# Mutating a helical minibinder against a Cytophaga DnaJ-like protein

The starting design was a 64-residue minibinder that laid two helices against its target, a DnaJ-like heat shock chaperone from Cytophaga.

Target sequence: MKQLILFLFLVISCSTFAHNHQVQYDSLVETYFASAKKYMQAKKYDSAHVQFKALFKLKSTIPDEAAYYYGLNQYYRNNYKQALQGFEKYIKLRGDKGVSFDSAVYYIAKSQCLEKGYVEVKEECSLCHGVGNSKVKCTKCKGVGKEYCSVCSGSGVVISRSSMGDSYQKCYKCEGTGITLCSVCKGTTFQDGDCPQCKGHGFVVIQKQCK

Starting binder: QSEALYRAIDKLAVERVLEILREPDEEAAAESDDDDNTPEGRERRRERIKRRIARILERGRRQQ

Backbone model:
């Protein structure tokens, strides 16, 4: 019976050891990490957190997977900012080939949304339909399409003063009318401008709740 | 509908993960003989990762 138990233990240990042959961890590191995972299995996430704090205070090398499990424990504690830090640290350490990559990505997505409670979504502007500009009222003439002649200031005549007295000439610019077409819109009363609803972006940003 | 929400979540997750996986400076990467270190190779790797992330997130929603 003692020999059979030792044989089964050795077989299990050999299989695990052969998989992870390059890394040996201090026994205290292994104890805290195993304890943290055991508390997580029991859904005692606050107790697991105490073990993670003790683990990270050690000056020894810590398994890369500890960052993942720390993130997961903080997720279940509703500490989404700290959860993101753990999952992102894991991906920095192991890249896209890490055993827990798929799970870390999933929980990053959930934690980002839950951390703020919402995400921002771009929707096409209903006024300009994504163009970002529109015909807006001309700012120069304010929709009138005409302005006072700049040469004669609206009088229709130009006065030449000389020693022989004043001489009046019909203003060449407006031909005596005192008005000209607006210099910006050229009489159309409109100009191209940023869409007033989206302010030129072509989209509006709305908040969508995560729950 | 929830499709706009999921697209926004997925986009944010893709951007965050790709930034974490960002390769070293282009000059250091160009010294490697790895196919993924060319501009075309880096883009192919980026697209593979985007598709993988999309599958991960879709699978997770179905299991919820």
């Amino acid at each position: 019976m003692k020999q059979l138990i030792l044989f089964l233990f050795l077989v299990i240990s050999c299989s695990t050891f052969a998989h992870n042959h390059q890394v040996q961890y201090d026994s205290l590191v292994e104890t805290y990490f195993a304890s943290a995972k055991k508390y997580m299995q029991a859904k005692k996430y606050d107790s697991a957190h105490v073990q993670f704090k003790a683990l990270f205070k050690l000056k020894s090398t810590i398994p890369d997977e500890a960052a993942y499990y720390y993130g997961l424990n903080q997720y279940y504690r509703n500490n989404y900012k700290q959860a993101l830090q753990g999952f992102e640290k894991y991906i920095k350490l192991r890249g896209d080939k890490g055993v827990s990559f798929d799970s870390a990505v999933y929980y990053i997505a959930k934690s980002q949304c839950l951390e703020k409670g919402y995400v921002e979504v771009k929707e096409e502007c209903s006024l300009c339909h994504g163009v970002g500009n529109s015909k807006v009222k001309c700012t120069k003439c304010k929709g009138v399409g005409k302005e006072y002649c700049s040469v004669c200031s609206g009088s229709g005549v130009v006065i030449s003063r000389s020693s022989m007295g004043d001489s009046y000439q019909k203003c060449y610019k407006c031909e005596g009318t005192g008005i000209t077409l607006c210099s910006v819109c050229k009489g159309t009363t409109f100009q191209d401008g940023d869409c007033p609803q989206c302010k030129g972006h072509g989209f509006v940003v709305i908040q969508k709740q995560c729950k | 509908q929830s499709e706009a929400l999921y697209r926004a979540i997925d986009k944010l997750a893709v951007e965050r993960v790709l930034e974490i996986l960002r390769e070293p400076d282009e000059e250091a990467a160009a010294e490697s003989d790895d196919d993924d270190n060319t501009p075309e190779g880096r883009e192919r790797r980026r697209e593979r990762i985007k598709r993988r992330i999309a599958r991960i997130l879709e699978r997770g929603r179905r299991q919820q």

The binder's first helix ran from the target's Lys208 and Val119, past Ala109 and Val105, to Ile91 and Lys92. Its second helix covered the target's Phe101, Val105 and Tyr106 and formed salt bridges with Asp96 and Asp102.

All structures and binding outcomes here were predicted from a modeled interface, not measured. Each trial mutated the incumbent, meaning the best binder so far, and was compared with it.

## Trial 1

With proline in place of Leu12, glutamate in place of Leu21, leucine in place of Ile56 and methionine in place of Arg59, the binder was predicted to grip far worse. No reliable pose emerged. Leu12 had touched the target's Val119, and Leu21 its Ile91 and Gly95. Proline disrupts helices and glutamate suits greasy surfaces poorly, so either could have contributed, as could the second-helix mutations near the target's Asp102.

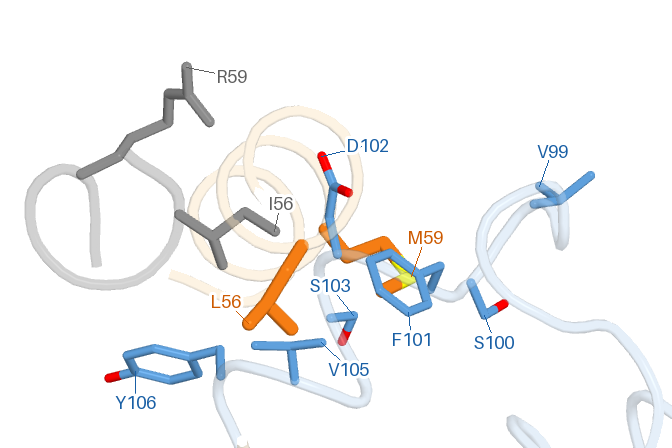
Leu56 and Met59 near target Asp102, Val105 and Tyr106, overlaid on the incumbent's pose, with old side chains gray, new ones orange and target residues blue. In every panel, a dashed line is a polar contact in that particular model; some don't hold up in repeat predictions, and the text doesn't count them.

## Trial 2

Were the binder to take on leucine in place of Pro24, methionine in place of Ile53, valine in place of Ile56 and alanine in place of Gly60, the predicted result would be a large loss of binding. The model could not place it convincingly. Ile53 had rested on the target's Val105, and Ile56 on Asp102, Val105 and Tyr106, while Pro24 and Gly60 had made little contact. Second-helix packing may have suffered.

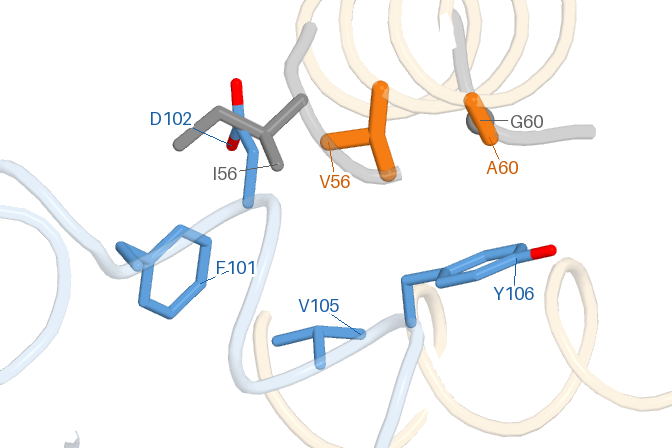
Val56 and Ala60 beside target Phe101, Asp102, Val105 and Tyr106.

## Trial 3

According to the prediction, alanine in place of Leu5, methionine in place of Ile53, glutamate in place of Ala54 and alanine in place of Gly60 made the binder better at holding the target. Ala5 still touched the target's Lys208. Flexible Met53 reached its Phe101 as well as Val105, and Ala60, a better helix former than glycine, settled against Tyr106. Glu54 made no lasting contact, and Ile56 kept only the target's Asp102. The added hydrophobic packing plausibly helped, though no mutation was isolated. All four were carried forward.

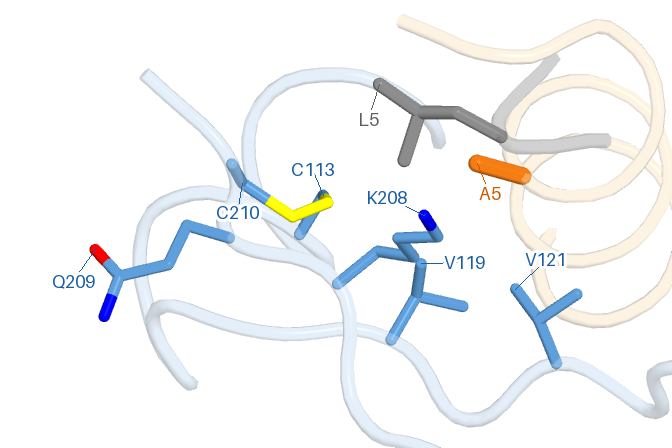
Alanine replacing Leu5 near target Val119, Val121 and Lys208.

## Trial 4

With threonine in place of Ile9, lysine in place of Ala13, phenylalanine in place of Leu21 and valine in place of Ile56, the modeled grip was far worse. There was no dependable pose. Ile9 had covered the target's Ala109, Cys113 and Val119, and Ala13 had sat close against Ala109. Polar threonine, or crowding by lysine or phenylalanine, might have spoiled the first helix's fit. Val56 had also appeared in trial 2.

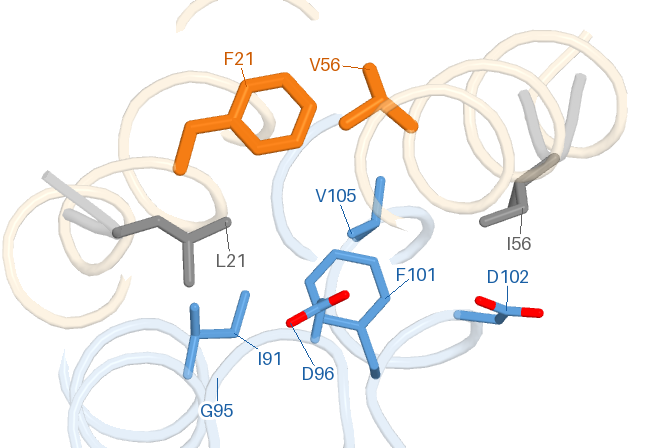
Phe21 and Val56 near target Ile91, Gly95 and Asp102, overlaid on the incumbent's pose.

## Trial 5

Tyrosine in place of Ala4 and aspartate in place of Ile20 were expected to bring a large loss of binding. The complex could not be modeled with confidence. Ala4 had only grazed the target's Val121, whereas Ile20 had nestled among Glu88, Ile91 and Lys92. Aspartate seemed the likelier cause, trading hydrophobic contact for a negative charge beside that glutamate.

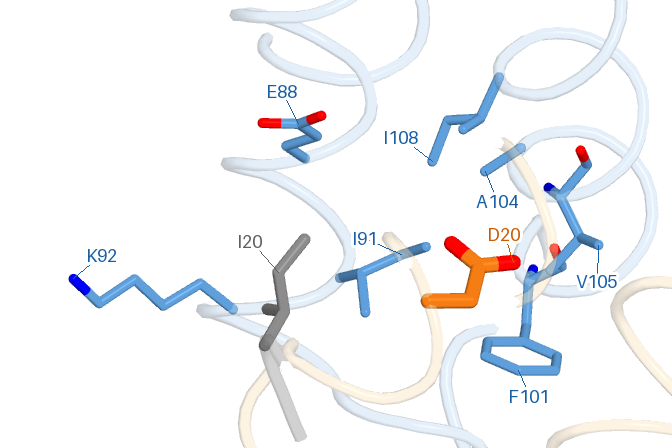
Asp20 near target Glu88, Ile91 and Lys92, overlaid on the incumbent's pose.

## Trial 6

According to the prediction, proline in place of Ala4 and glycine in place of Ala13 left the binder far worse at holding on. No trustworthy pose remained. Ala13 had touched the target's Ala109 and made a backbone hydrogen bond with Gln112. Glycine removed the contacting methyl group, and both mutations could have loosened the first helix.

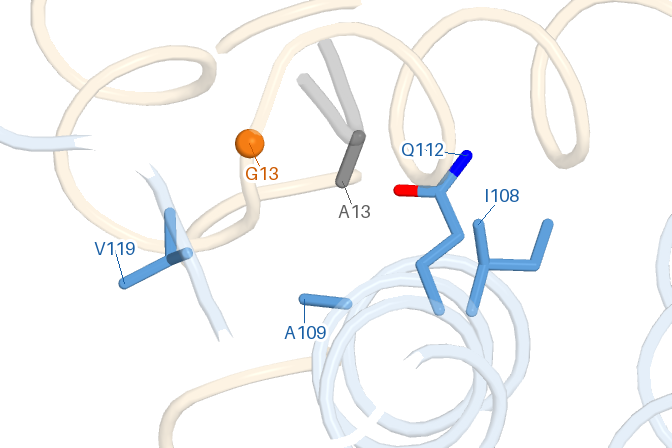
Gly13 opposite target Ile108, Ala109 and Gln112, overlaid on the incumbent's pose.

## Trial 7

With aspartate in place of Ser2 and leucine in place of Pro24, the binder gripped better in the model. Ser2 had merely brushed the target's Lys208, but Asp2 formed a salt bridge with it. Leu24 lay against the target's Lys92, whose long carbon chain suits a nonpolar neighbor. These gains at opposite ends of the first helix apparently outweighed Leu12 slipping from the target's Gln112 and Leu21 from Ile91. Both mutations joined the incumbent.

Leu24, Met53 and Ala60 had now all appeared in improved designs, leaving Val56 the main suspect in trial 2.

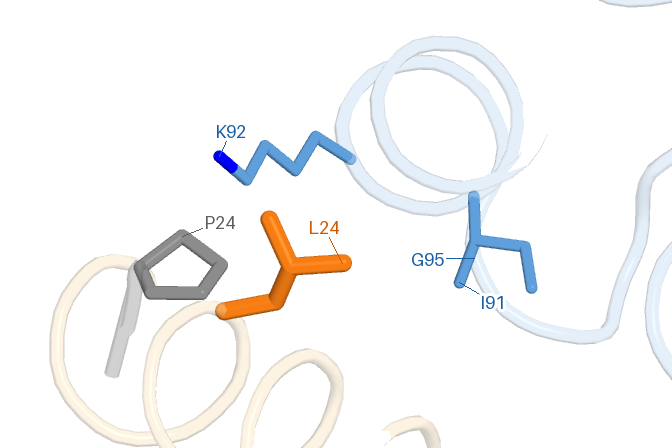
Leucine replacing Pro24 beside target Ile91, Lys92 and Gly95.

## Trial 8

Were the binder to take on tyrosine in place of Ile9 and glutamate in place of Ile49, predicted binding would fall sharply. The model found no convincing arrangement. Tyrosine may have been too bulky for Ile9's place among the target's Ala109, Cys113 and Val119. Ile49 had touched the target's Phe101 and Asp96, where glutamate would bring a like charge.

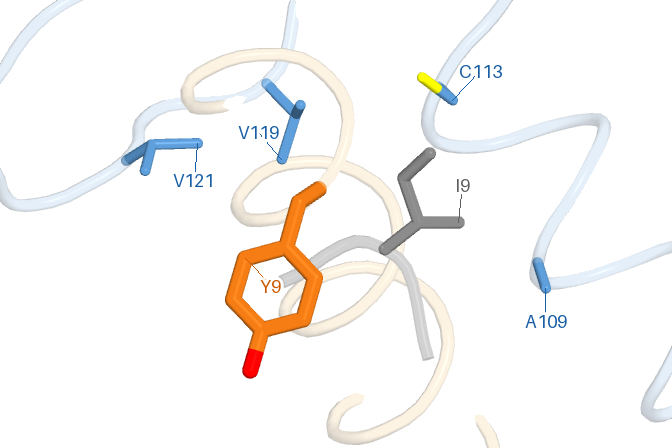
Tyr9 near target Ala109, Cys113 and Val119, overlaid on the incumbent's pose.

## Trial 9

According to the prediction, valine in place of Arg52 and valine in place of Ala60 made the binder much worse at holding the target. Arg52 had formed salt bridges with the target's Asp96 and Asp102 and a hydrogen bond to the Asp96 backbone. Val52 still touched Asp96 and Phe101 but could supply none of those bonds, and Val60 lost the target's Tyr106. The binder's Arg48 took over Arg45's bridge to Asp96, apparently without compensating.

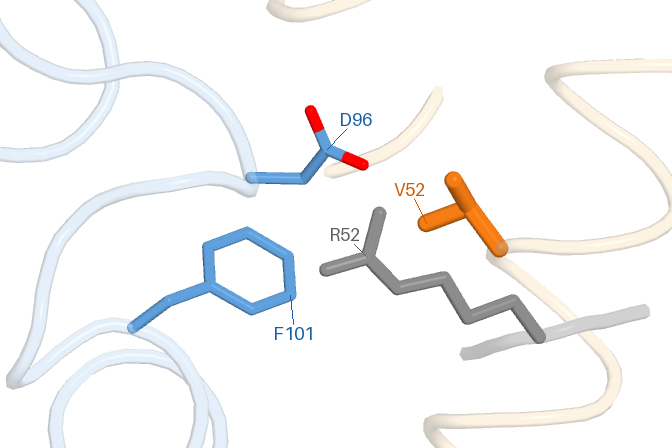
Valine replacing Arg52 near target Asp96 and Phe101, with the incumbent overlaid on the new pose.

## Trial 10

With valine in place of Ile9 and asparagine in place of Arg45, the predicted grip was about the same. Val9, also branched and nonpolar, kept the target's Ala109, Cys113 and Val119. Asn45 gave up the bridge to the target's Asp96 but also shed a like-charge encounter with Lys97. The binder's Arg48 paired with Asp96 instead, perhaps balancing the exchange. The incumbent stayed.

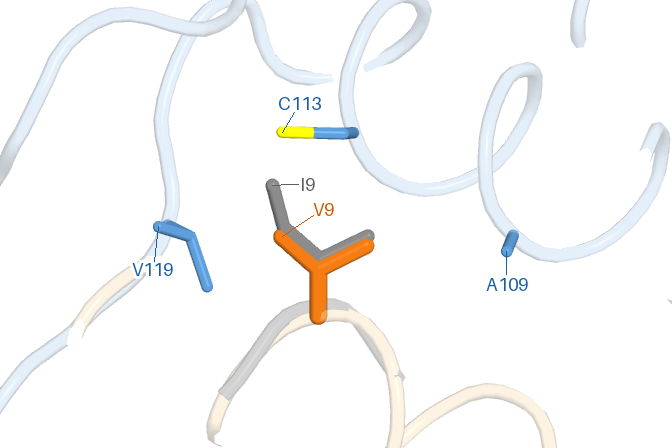
Valine replacing Ile9 against target Ala109, Cys113 and Val119.

## Trial 11

Tryptophan in place of Ala4, phenylalanine in place of Met53, histidine in place of Ile56 and tryptophan in place of Ala60 gave a large computed loss of binding. The binder adopted a different pose. Phe53 left the target's Phe101 and Val105 for Tyr106, Ala109, Lys110 and Cys113. His56 moved to the target's Tyr106 and Trp60 to Asp102, while Trp4 found no steady partner. The rings may have been too bulky for the original fit.

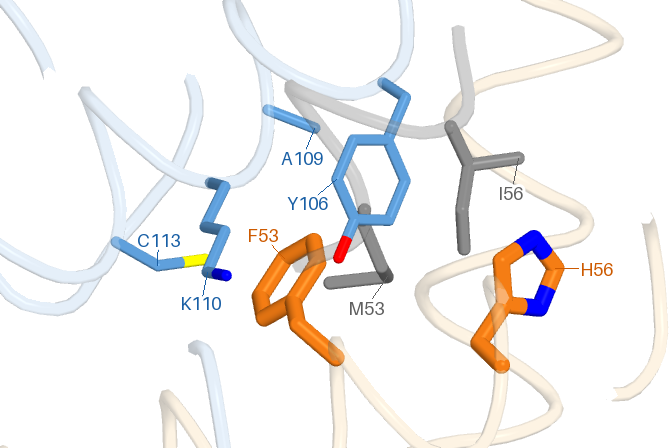
Phe53 and His56 near target Tyr106, Ala109, Lys110 and Cys113, with the incumbent overlaid on the new pose.

## Trial 12

According to the prediction, arginine in place of Ala5 and methionine in place of Val17 left the binder with a far weaker hold. Its position became uncertain. Ala5 had touched the target's Lys208, which could repel arginine. Val17 had fitted among the target's Ile91, Phe101 and Val105, perhaps too snugly for methionine.

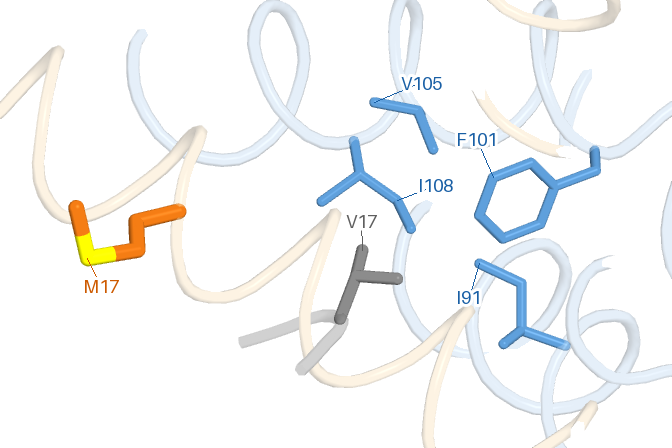
Met17 among target Ile91, Phe101, Val105 and Ile108, overlaid on the incumbent's pose.

## Trial 13

With valine in place of Leu12 and methionine in place of Ile49, the modeled grip was worse. Val12 touched the target's Gln112, which Leu12 had only skimmed, and Met49 kept Asp96 and Phe101. The binder's Leu21 and Leu57 even gained contacts. Arg45 lost its bridge to the target's Asp96, this time without replacement, but the contacts did not clearly explain the decline.

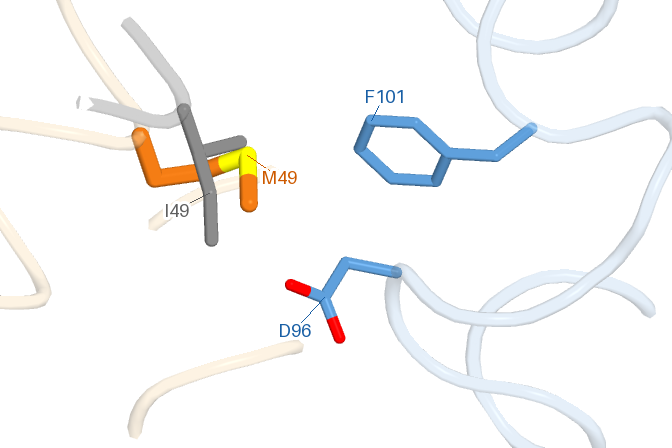
Methionine replacing Ile49 beside target Asp96 and Phe101.

## Trial 14

Were the binder to take on tyrosine in place of Leu24 and isoleucine in place of Leu57, a large loss of binding would be expected. Tyr24 left the target's Lys92 for Arg94 and Gly95, while Ile57 kept Val105. Losing the lysine contact may have mattered, and isoleucine favors helices less than leucine, but such modest shifts hardly explained the size of the drop.

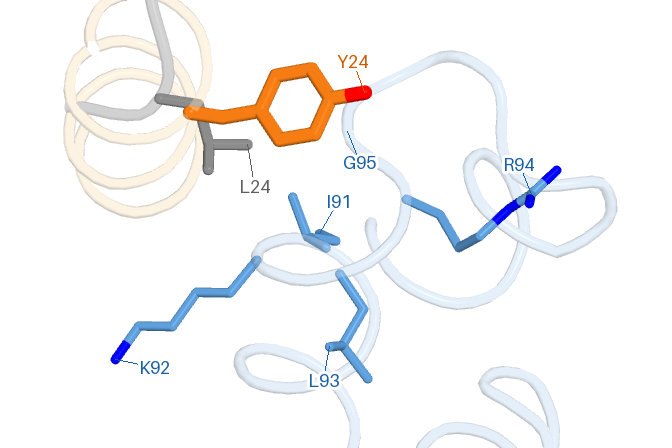
Tyrosine replacing Leu24 near target Lys92, Arg94 and Gly95.

## Trial 15

According to the prediction, glutamate in place of Leu12 and alanine in place of Leu24 made the binder far worse at holding the target. No credible pose was found. Glutamate put a charge near the target's Val119, and alanine was probably too short to cover its Lys92. Position 24 could not take the blame alone, since earlier incumbents had managed without that contact.

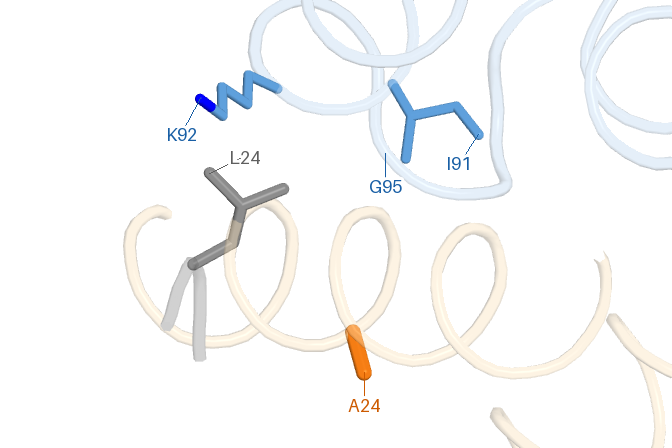
Ala24 near target Ile91, Lys92 and Gly95, overlaid on the incumbent's pose.

## What this target wants from a binder

The best design came from trial 7, with a confidently modeled interface and better predicted binding than the start. It carried Asp2, Ala5, Leu24, Met53, Glu54 and Ala60.

Final binder: QDEAAYRAIDKLAVERVLEILRELDEEAAAESDDDDNTPEGRERRRERIKRRMERILERARRQQ

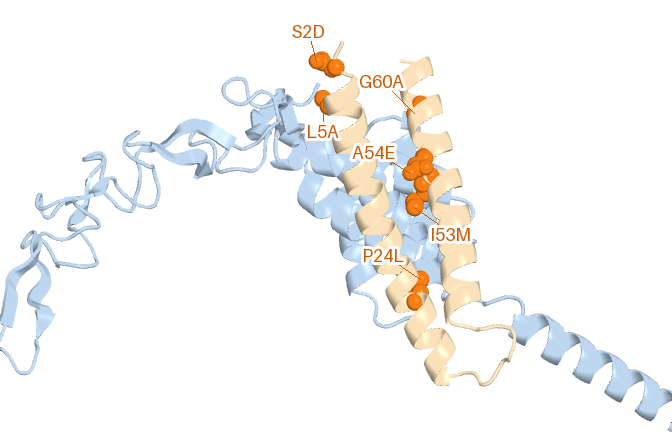
The final complex, with the target pale blue, the binder pale orange and side chains that differ from the start as orange spheres.

Mutations always came in groups, so preferences at single positions remain inferences. Along the first helix, the predictions favored isoleucine or valine at 9 against the target's Cys113 and Val119, small Ala13 against its Ala109, and aliphatic Val17 and Ile20 around its Ile91. At the ends, they favored Asp2 opposite the target's Lys208 and Leu24 along its Lys92. The binder's Arg16 also paired with the target's Glu88, though it was never varied.

On the second helix, they favored Arg52 between the target's Asp96 and Asp102, with another arginine supporting it from 45 or 48. Around it, Ile49 and Met53 covered the target's Phe101, Ile56 touched Asp102 and Ala60 met Tyr106.

The predictions argued against proline or glycine midway along the first helix, acidic residues at hydrophobic contacts such as 20, 21 and 49, and bulky rings at closely fitted positions such as 9 and 53.